Edits to a minibinder against a bacterial DUF1569 domain-containing protein

The starting design was a 63-residue minibinder that laid two helices and their connecting loop against a bacterial DUF1569 domain-containing protein. All structures and binding effects described here were computed, not measured.

Target sequence: MQKLNLQDLINALLTLKGDSTPQWGMMSAPQMLRHCNLQIRLYSREKPASLSSIIRTYTMGRLHLLYVKYYVRYDIHRYKKNSYSLPSLRTVELEDIDFDRERKELIDRLTAVSEFDGWMRYTPLHGWVSQVTFKRNIYVHVQYHLYQFGVWYNSRVSSH

Starting binder sequence: MKKSIKKRLKKILDEFMEINFDQFLALSGPGDDNPPLTPEEKEKLKEKFKEILFKIFVKVYLK

Folding the sequences together gives this model.
Amino acid sequence: MQKLNLQDLINALLTLKGDSTPQWGMMSAPQMLRHCNLQIRLYSREKPASLSSIIRTYTMGRLHLLYVKYYVRYDIHRYKKNSYSLPSLRTVELEDIDFDRERKELIDRLTAVSEFDGWMRYTPLHGWVSQVTFKRNIYVHVQYHLYQFGVWYNSRVSSH
Amino acid sequence: MKKSIKKRLKKILDEFMEINFDQFLALSGPGDDNPPLTPEEKEKLKEKFKEILFKIFVKVYLK
Repeated sequence: MQKLNLQDLINALLTLKGDSTPQWGMMSAPQMLRHCNLQIRLYSREKPASLSSIIRTYTMGRLHLLYVKYYVRYDIHRYKKNSYSLPSLRTVELEDIDFDRERKELIDRLTAVSEFDGWMRYTPLHGWVSQVTFKRNIYVHVQYHLYQFGVWYNSRVSSH
Repeated sequence: MKKSIKKRLKKILDEFMEINFDQFLALSGPGDDNPPLTPEEKEKLKEKFKEILFKIFVKVYLK
């Protein structure tokens, strides 16, 4: 459990610029913010799904959760770089994204996630997960993309 | 502990991953939307994930 601090995520988001470029991958900064907002919305959805999608959640989704917990260990450096996005999360083809609005929305969504105080949360991808797991999956995903854009460690001076 | 149980579970997991690998691959990374993998790269990665997931599954559920 490395403690992910909401304020650290917010501080990094406030240093991000609309014309920031990623260290890898294809998204612009506005596209990355939209991608993060979409991920939180879809991951947090409690809407019922078909029986087959519930079965996939409790088979494929649980395997993916094990992978993230025990292989990746929520380490942003161990996530696979240059990966493919789910179609519902693809933003590289979107134009005219309002950077300031997406950043404000992401901060609001992260704040709402931090305020979730239930014991467990249903998620479409992973099924029922603990409050800690719910928050960690969301925070680490955002942390990864901030690292992708070189602002997660903005307190460190880079010679590049 | 019966080793045949582990063999049967490995076979089931391997078949499940053959059918569902594209979905699992899309889930396993944060989504940077880079060019698609070549077929050779994809097959190599699938075999790696099968082994990783089997080891994790046994460790977590079957010890």

The binder's first helix covered target Met60, Leu63 and His64, while its second lay against target Leu66, Tyr67, Tyr70 and Tyr71. Between them, binder residues 30 to 33 made hydrogen bonds, many through the backbone, with target residues including His35, Ser83 and His141.

1. The first variant combined p.Leu27Asp and p.Pro30Ala. Binder Leu27 had rested against target His64, Leu86 and Leu125, and Pro30 against target Tyr79 and Tyr144. The pair was predicted to diminish binding and was dropped. No reliable pose emerged. Placing a carboxylate among leucines was plausibly costly, though the two edits could not be separated.

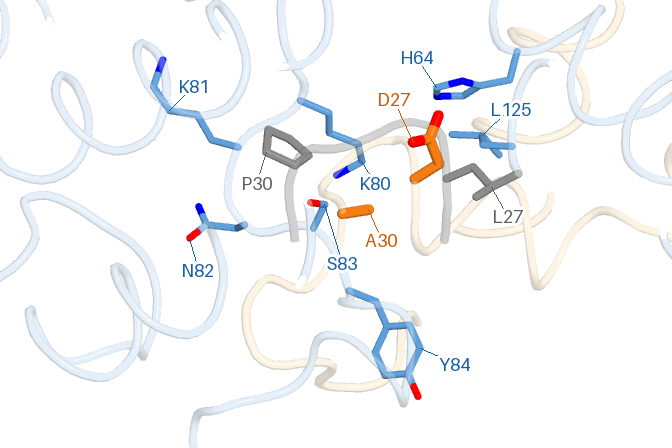
The p.Leu27Asp and p.Pro30Ala variant laid onto the earlier pose, with old side chains gray, new ones orange and target residues, including His64 and Leu125, blue. Dashes in these pictures mark polar contacts in a single prediction; only those that persist from model to model count as bonds in the text.

2. Next came p.Asp32Pro with p.Ile56Val. Binder Asp32 had hydrogen-bonded to target Trp24, Tyr144, Gln148 and nearby backbone; Ile56 had touched target Leu66 and Tyr70. Predicted binding diminished, and the starting design stayed. The variant could not be placed with confidence, but proline, which lacks an amide hydrogen, may have disrupted the loop's backbone bonding.

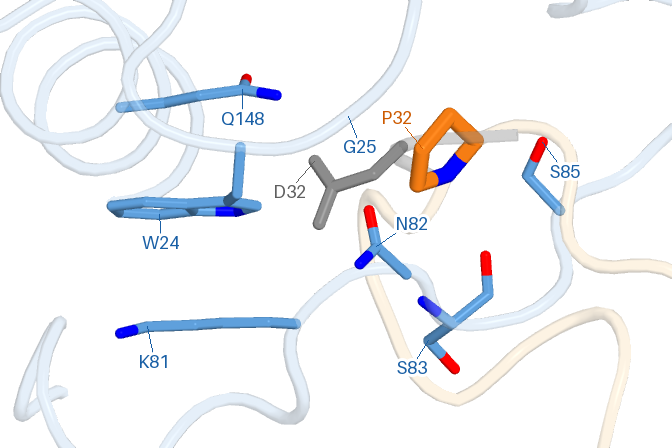
The p.Asp32Pro edit near target Trp24, Asn82 and Ser83.

3. On its own, p.Ile56Met changed the side chain facing target Leu66 and Tyr70. It was predicted to diminish binding and was not kept. There were no dependable contacts to explain this; perhaps the site preferred a compact, branched residue to a long, flexible one.

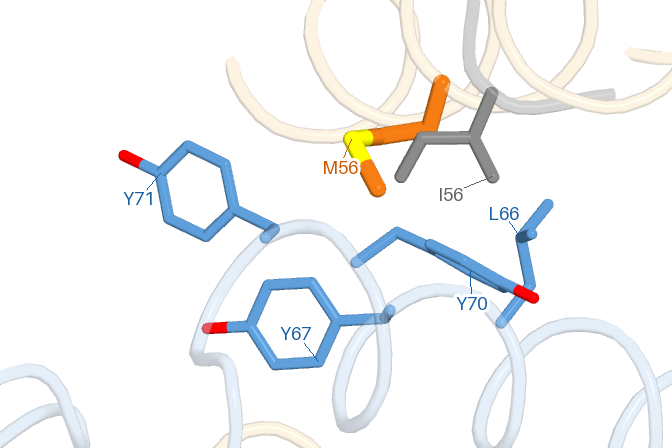
The p.Ile56Met edit beside target Leu66, Tyr67, Tyr70 and Tyr71.

4. The loop edits p.Pro30Met and p.Asn34Gly replaced the proline on target Tyr79 and Tyr144 and an asparagine on target Asn82. Together they were predicted to boost binding, and both were carried forward. Binder Met30 kept the tyrosine contacts, pressed against target His141 and added backbone hydrogen bonds to target Ser83 and His145, while the glycine only grazed the surface. Binder Asp32 lost its bond to target Gln148. Better filling of the aromatic site, a freer backbone or both could explain the gain.

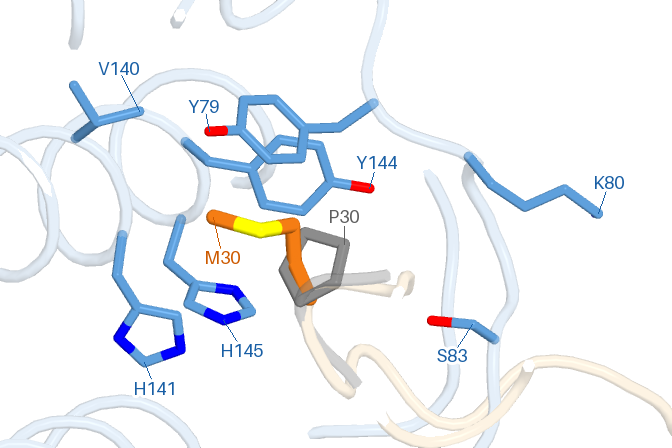
The p.Pro30Met edit among target Tyr79, His141, Tyr144 and His145.

5. This variant paired p.Asn20Phe, at a contact with target Met60, and p.Leu53Ile, where the leucine had just brushed target Leu63 and Tyr67. Modelled binding diminished, so neither was retained. The isoleucine settled against target Leu63, but the phenylalanine left target Met60, and binder Asp33 lost a backbone bond to target Met26. The ring may have fitted poorly at position 20.

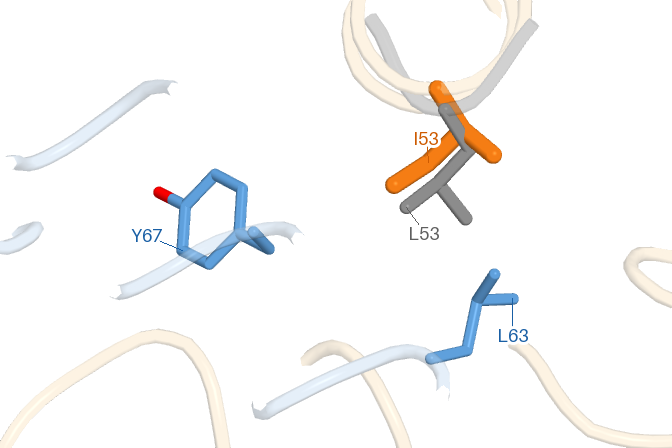
The p.Leu53Ile edit next to target Leu63 and Tyr67.

6. The edits p.Gly29Arg and p.Val60Ala altered a glycine lightly touching target Lys80 and Ser83 and a valine lying on target Tyr70. They were predicted to diminish binding sharply and were discarded. The pose was uncertain. Arginine may have crowded the loop, while alanine offered the tyrosine less nonpolar surface.

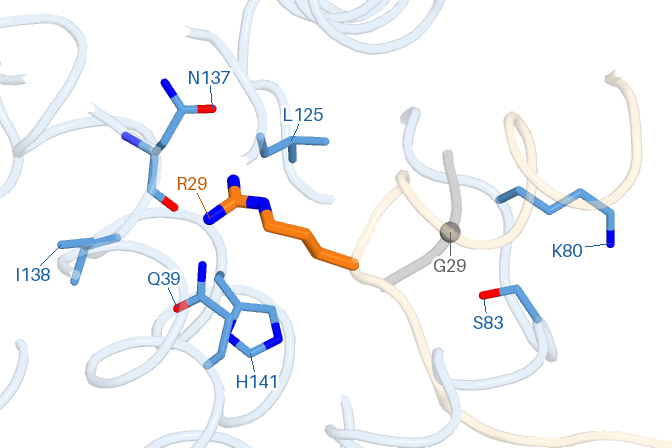
The p.Gly29Arg edit laid onto the earlier pose, near target Lys80, Ser83 and His141.

7. With p.Pro36Val, the change fell on a loop proline that had only skimmed target Tyr84. Predicted binding diminished, and the proline stayed. Valine made no consistent target contact. So marginal a loss explained little, and proline's rigidity may instead have helped shape the loop.

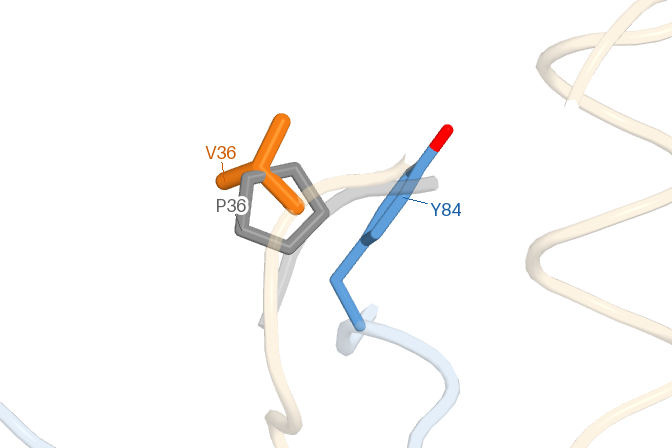
The p.Pro36Val edit with target Tyr84.

8. The single edit p.Asp32Ser shortened a residue hydrogen-bonded to target Trp24 and Tyr144 and to the target backbone. Binding was predicted to be essentially unchanged, and the best design so far kept its aspartate. Serine lost the aromatic partners but preserved bonds to the backbone of target Met26, Asn82 and Ser83. Those bonds may have mattered most, or new contacts, such as a backbone bond from binder Ser28 to target Lys80, may have compensated.

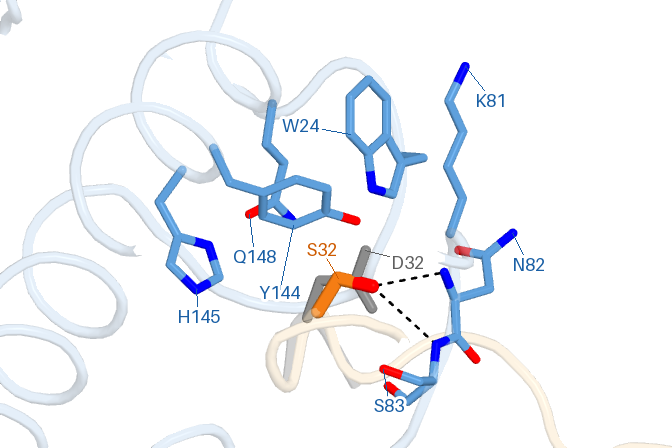
The p.Asp32Ser edit near target Trp24, Asn82, Ser83 and Tyr144.

9. Then p.Phe16Thr was joined with p.Asp33Gln. Binder Phe16 had covered target Thr59, Met60 and Leu63, and Asp33 had formed a salt bridge with target Arg90 and hydrogen bonds with target Ser85. The combination was predicted to diminish binding and was set aside. No trustworthy pose resulted; losing the aromatic surface, the charge or both could have been responsible.

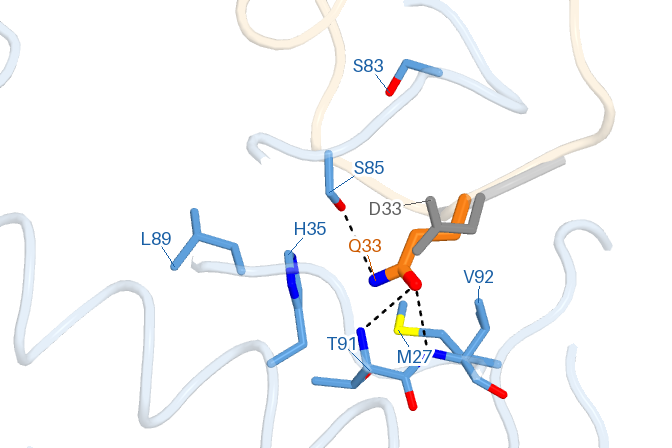
The p.Asp33Gln edit near target Ser83, Ser85 and Val92.

10. Both helices changed with p.Gln23Met and p.Ile56Arg. The glutamine had touched target Met60, and the isoleucine target Leu66 and Tyr70. Computed binding diminished greatly, and both edits were dropped. The binder's placement was unresolved, but a long, charged arginine probably suited that nonpolar patch poorly, in keeping with the earlier result for methionine at position 56.

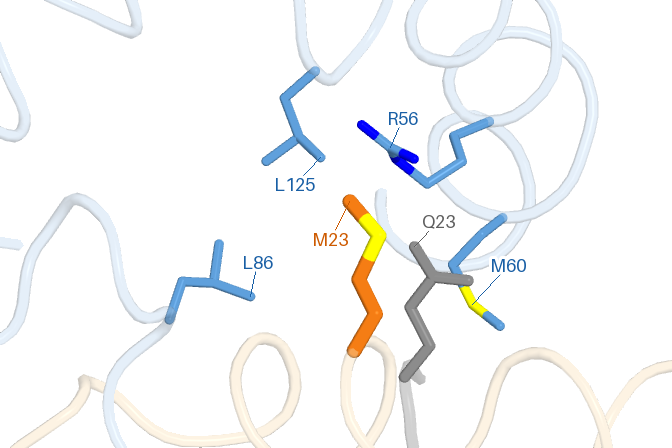
The p.Gln23Met edit with target Arg56, Met60, Leu86 and Leu125.

11. In p.Ala26Leu and p.Pro35Asp, the outgoing residues had contacted target Leu86 and Asn82, respectively. This variant was predicted to boost binding and became the best design so far. Binder Leu26 now spanned target Tyr84 and Leu86, whereas the aspartate hardly reached target Asn82. The wider hydrophobic contact seemed the likelier contributor, apparently outweighing lost backbone bonds from binder Met30 and Gly31 to target Ser83.

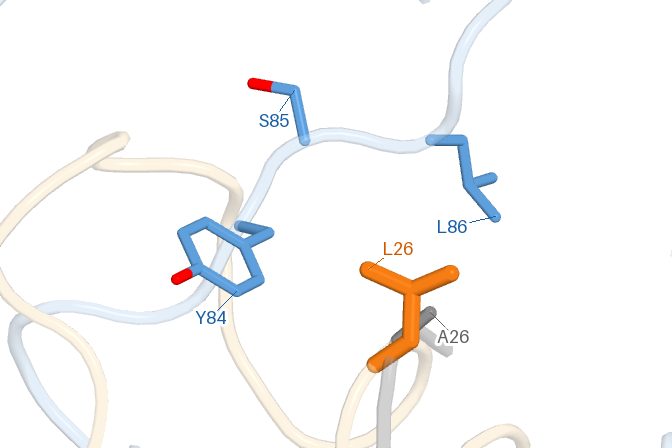
The p.Ala26Leu edit beside target Tyr84, Ser85 and Leu86.

12. The lone edit p.Asn20Glu replaced the asparagine resting on target Met60. It boosted predicted binding and was kept. Glutamate held the same contact and gained no new one, so the contacts did not explain the result. Longer-range attraction to nearby target Arg56 was one possibility.

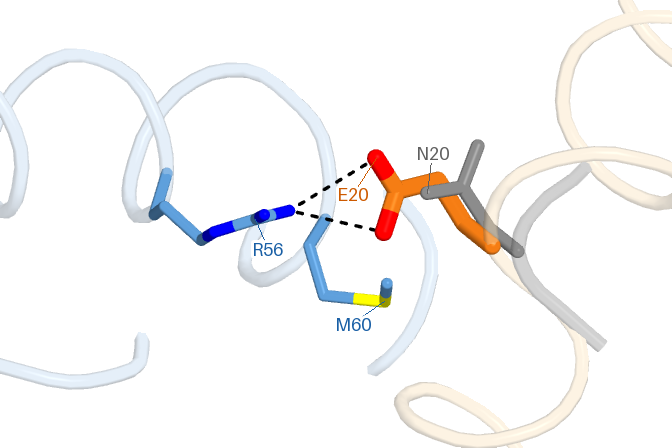
The p.Asn20Glu edit near target Arg56 and Met60.

13. Another pair, p.Phe16Trp and p.Leu37Asp, changed the ring on target Met60 and Leu63 and a loop leucine against target Lys80. The prediction was a boost in binding, and both went forward. Tryptophan covered the same residues, and aspartate formed a salt bridge with the lysine. A broader ring and a complementary charge could each have helped.

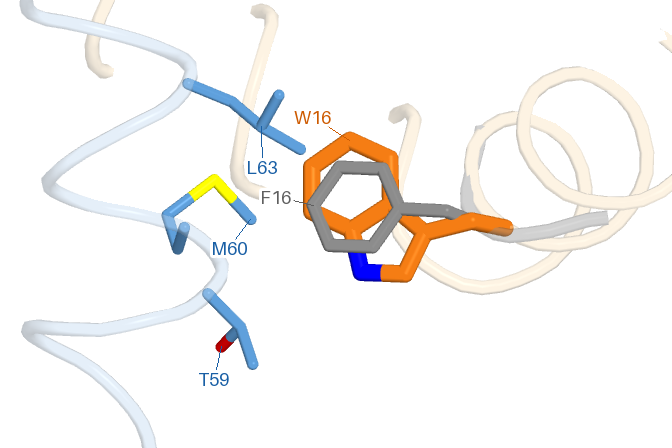
The p.Phe16Trp edit with target Thr59, Met60 and Leu63.

14. The edits p.Leu27Phe and p.Pro36Asp replaced the leucine nestled among target Met60, His64, Leu86 and Leu125 and the proline now lying on target Tyr84. They were predicted to diminish binding and were not adopted. Both new residues kept the old partners, although binder Leu26 lost a backbone bond to target Ser83. The contacts thus offered little explanation; crowding by the ring or a looser loop was conceivable.

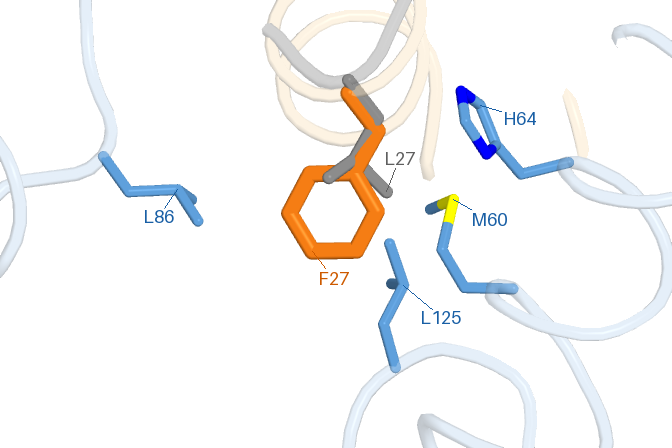
The p.Leu27Phe edit among target Met60, His64, Leu86 and Leu125.

15. One variant carried p.Arg8Ile, p.Gln23Glu, p.Met30Leu and p.Ile56Val. The arginine had made no lasting target contact, the glutamine had touched target Met60, the methionine target Tyr79, Val140, His141 and Tyr144, and the isoleucine target Leu66 and Tyr70. The set was predicted to boost binding and was kept whole. Binder Glu23 and Glu20 both formed salt bridges with target Arg56. Binder Leu30 retained the aromatic contacts, Val56 kept its predecessor's partners, and Ile8 stayed off the interface. Charge pairing was the most evident candidate for the gain, though no edit was isolated.

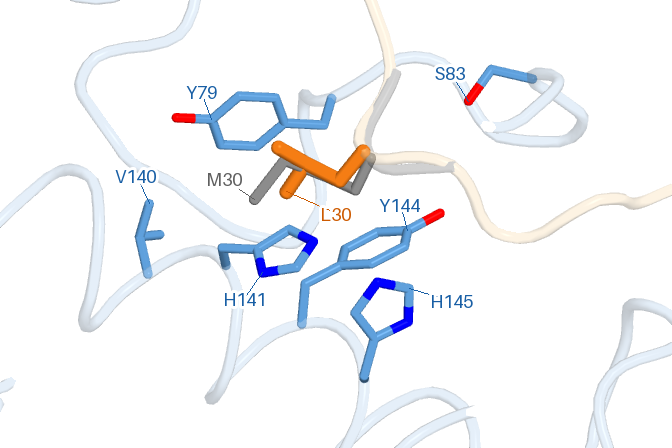
The p.Met30Leu edit near target Tyr79, Val140, His141 and Tyr144.

16. The edits p.Leu13Phe, p.Leu26Ile, p.Leu45Val and p.Phe49Trp changed residues that had touched, in order, target Leu63, Tyr84 with Leu86, Lys80, and Tyr67. Predicted binding diminished steeply, and none was kept. The larger aromatics held their partners, but binder Ile26 lost target Tyr84, and binder Val45 no longer reached target Lys80. Branching close to the backbone may have cost reach and helix stability, although strain from the bigger rings could not be excluded.

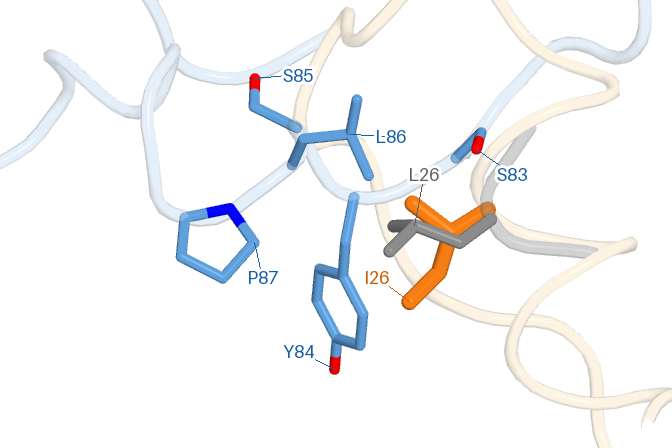
The p.Leu26Ile edit beside target Tyr84, Leu86 and Pro87.

The best design overall was variant 15, predicted to bind far better than the start, with a confidently modelled interface. It carried p.Arg8Ile, p.Phe16Trp, p.Asn20Glu, p.Gln23Glu, p.Ala26Leu, p.Pro30Leu, p.Asn34Gly, p.Pro35Asp, p.Leu37Asp and p.Ile56Val.

Final binder sequence: MKKSIKKILKKILDEWMEIEFDEFLLLSGLGDDGDPDTPEEKEKLKEKFKEILFKVFVKVYLK

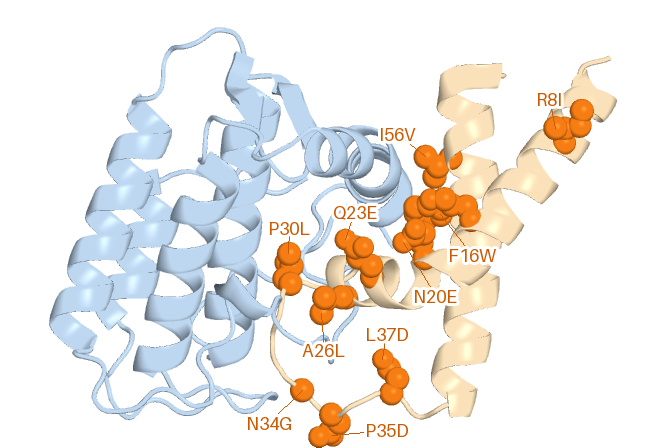
The final complex, with the target pale blue, the binder pale orange and side chains that differ from the start as orange spheres.

The predictions favored hydrophobic helical faces, a loop bonded through its backbone, and acidic residues facing the target's positive charges, though most edits were assessed in groups. On the first helix, that meant tryptophan at 16 over target Met60 and Leu63, and leucines at 26 and 27 around target Leu86. On the second, it meant isoleucine or valine at 56 and valine at 60 against target Leu66 and Tyr70. In the loop, methionine or leucine at 30 suited the target's aromatic site, and either aspartate or serine at 32 preserved backbone bonding. Glutamates at 20 and 23 paired with target Arg56, aspartate at 33 with target Arg90, and aspartate at 37 with target Lys80.

The predictions disfavored methionine at binder position 56 and valine in place of binder Pro36, each tested alone. Less directly, they argued against charge or an aromatic ring at 27, arginine at 29 or 56, proline at 32, phenylalanine at 20, isoleucine at 26, a neutral residue at 33, and smaller side chains at 16, 45 or 60.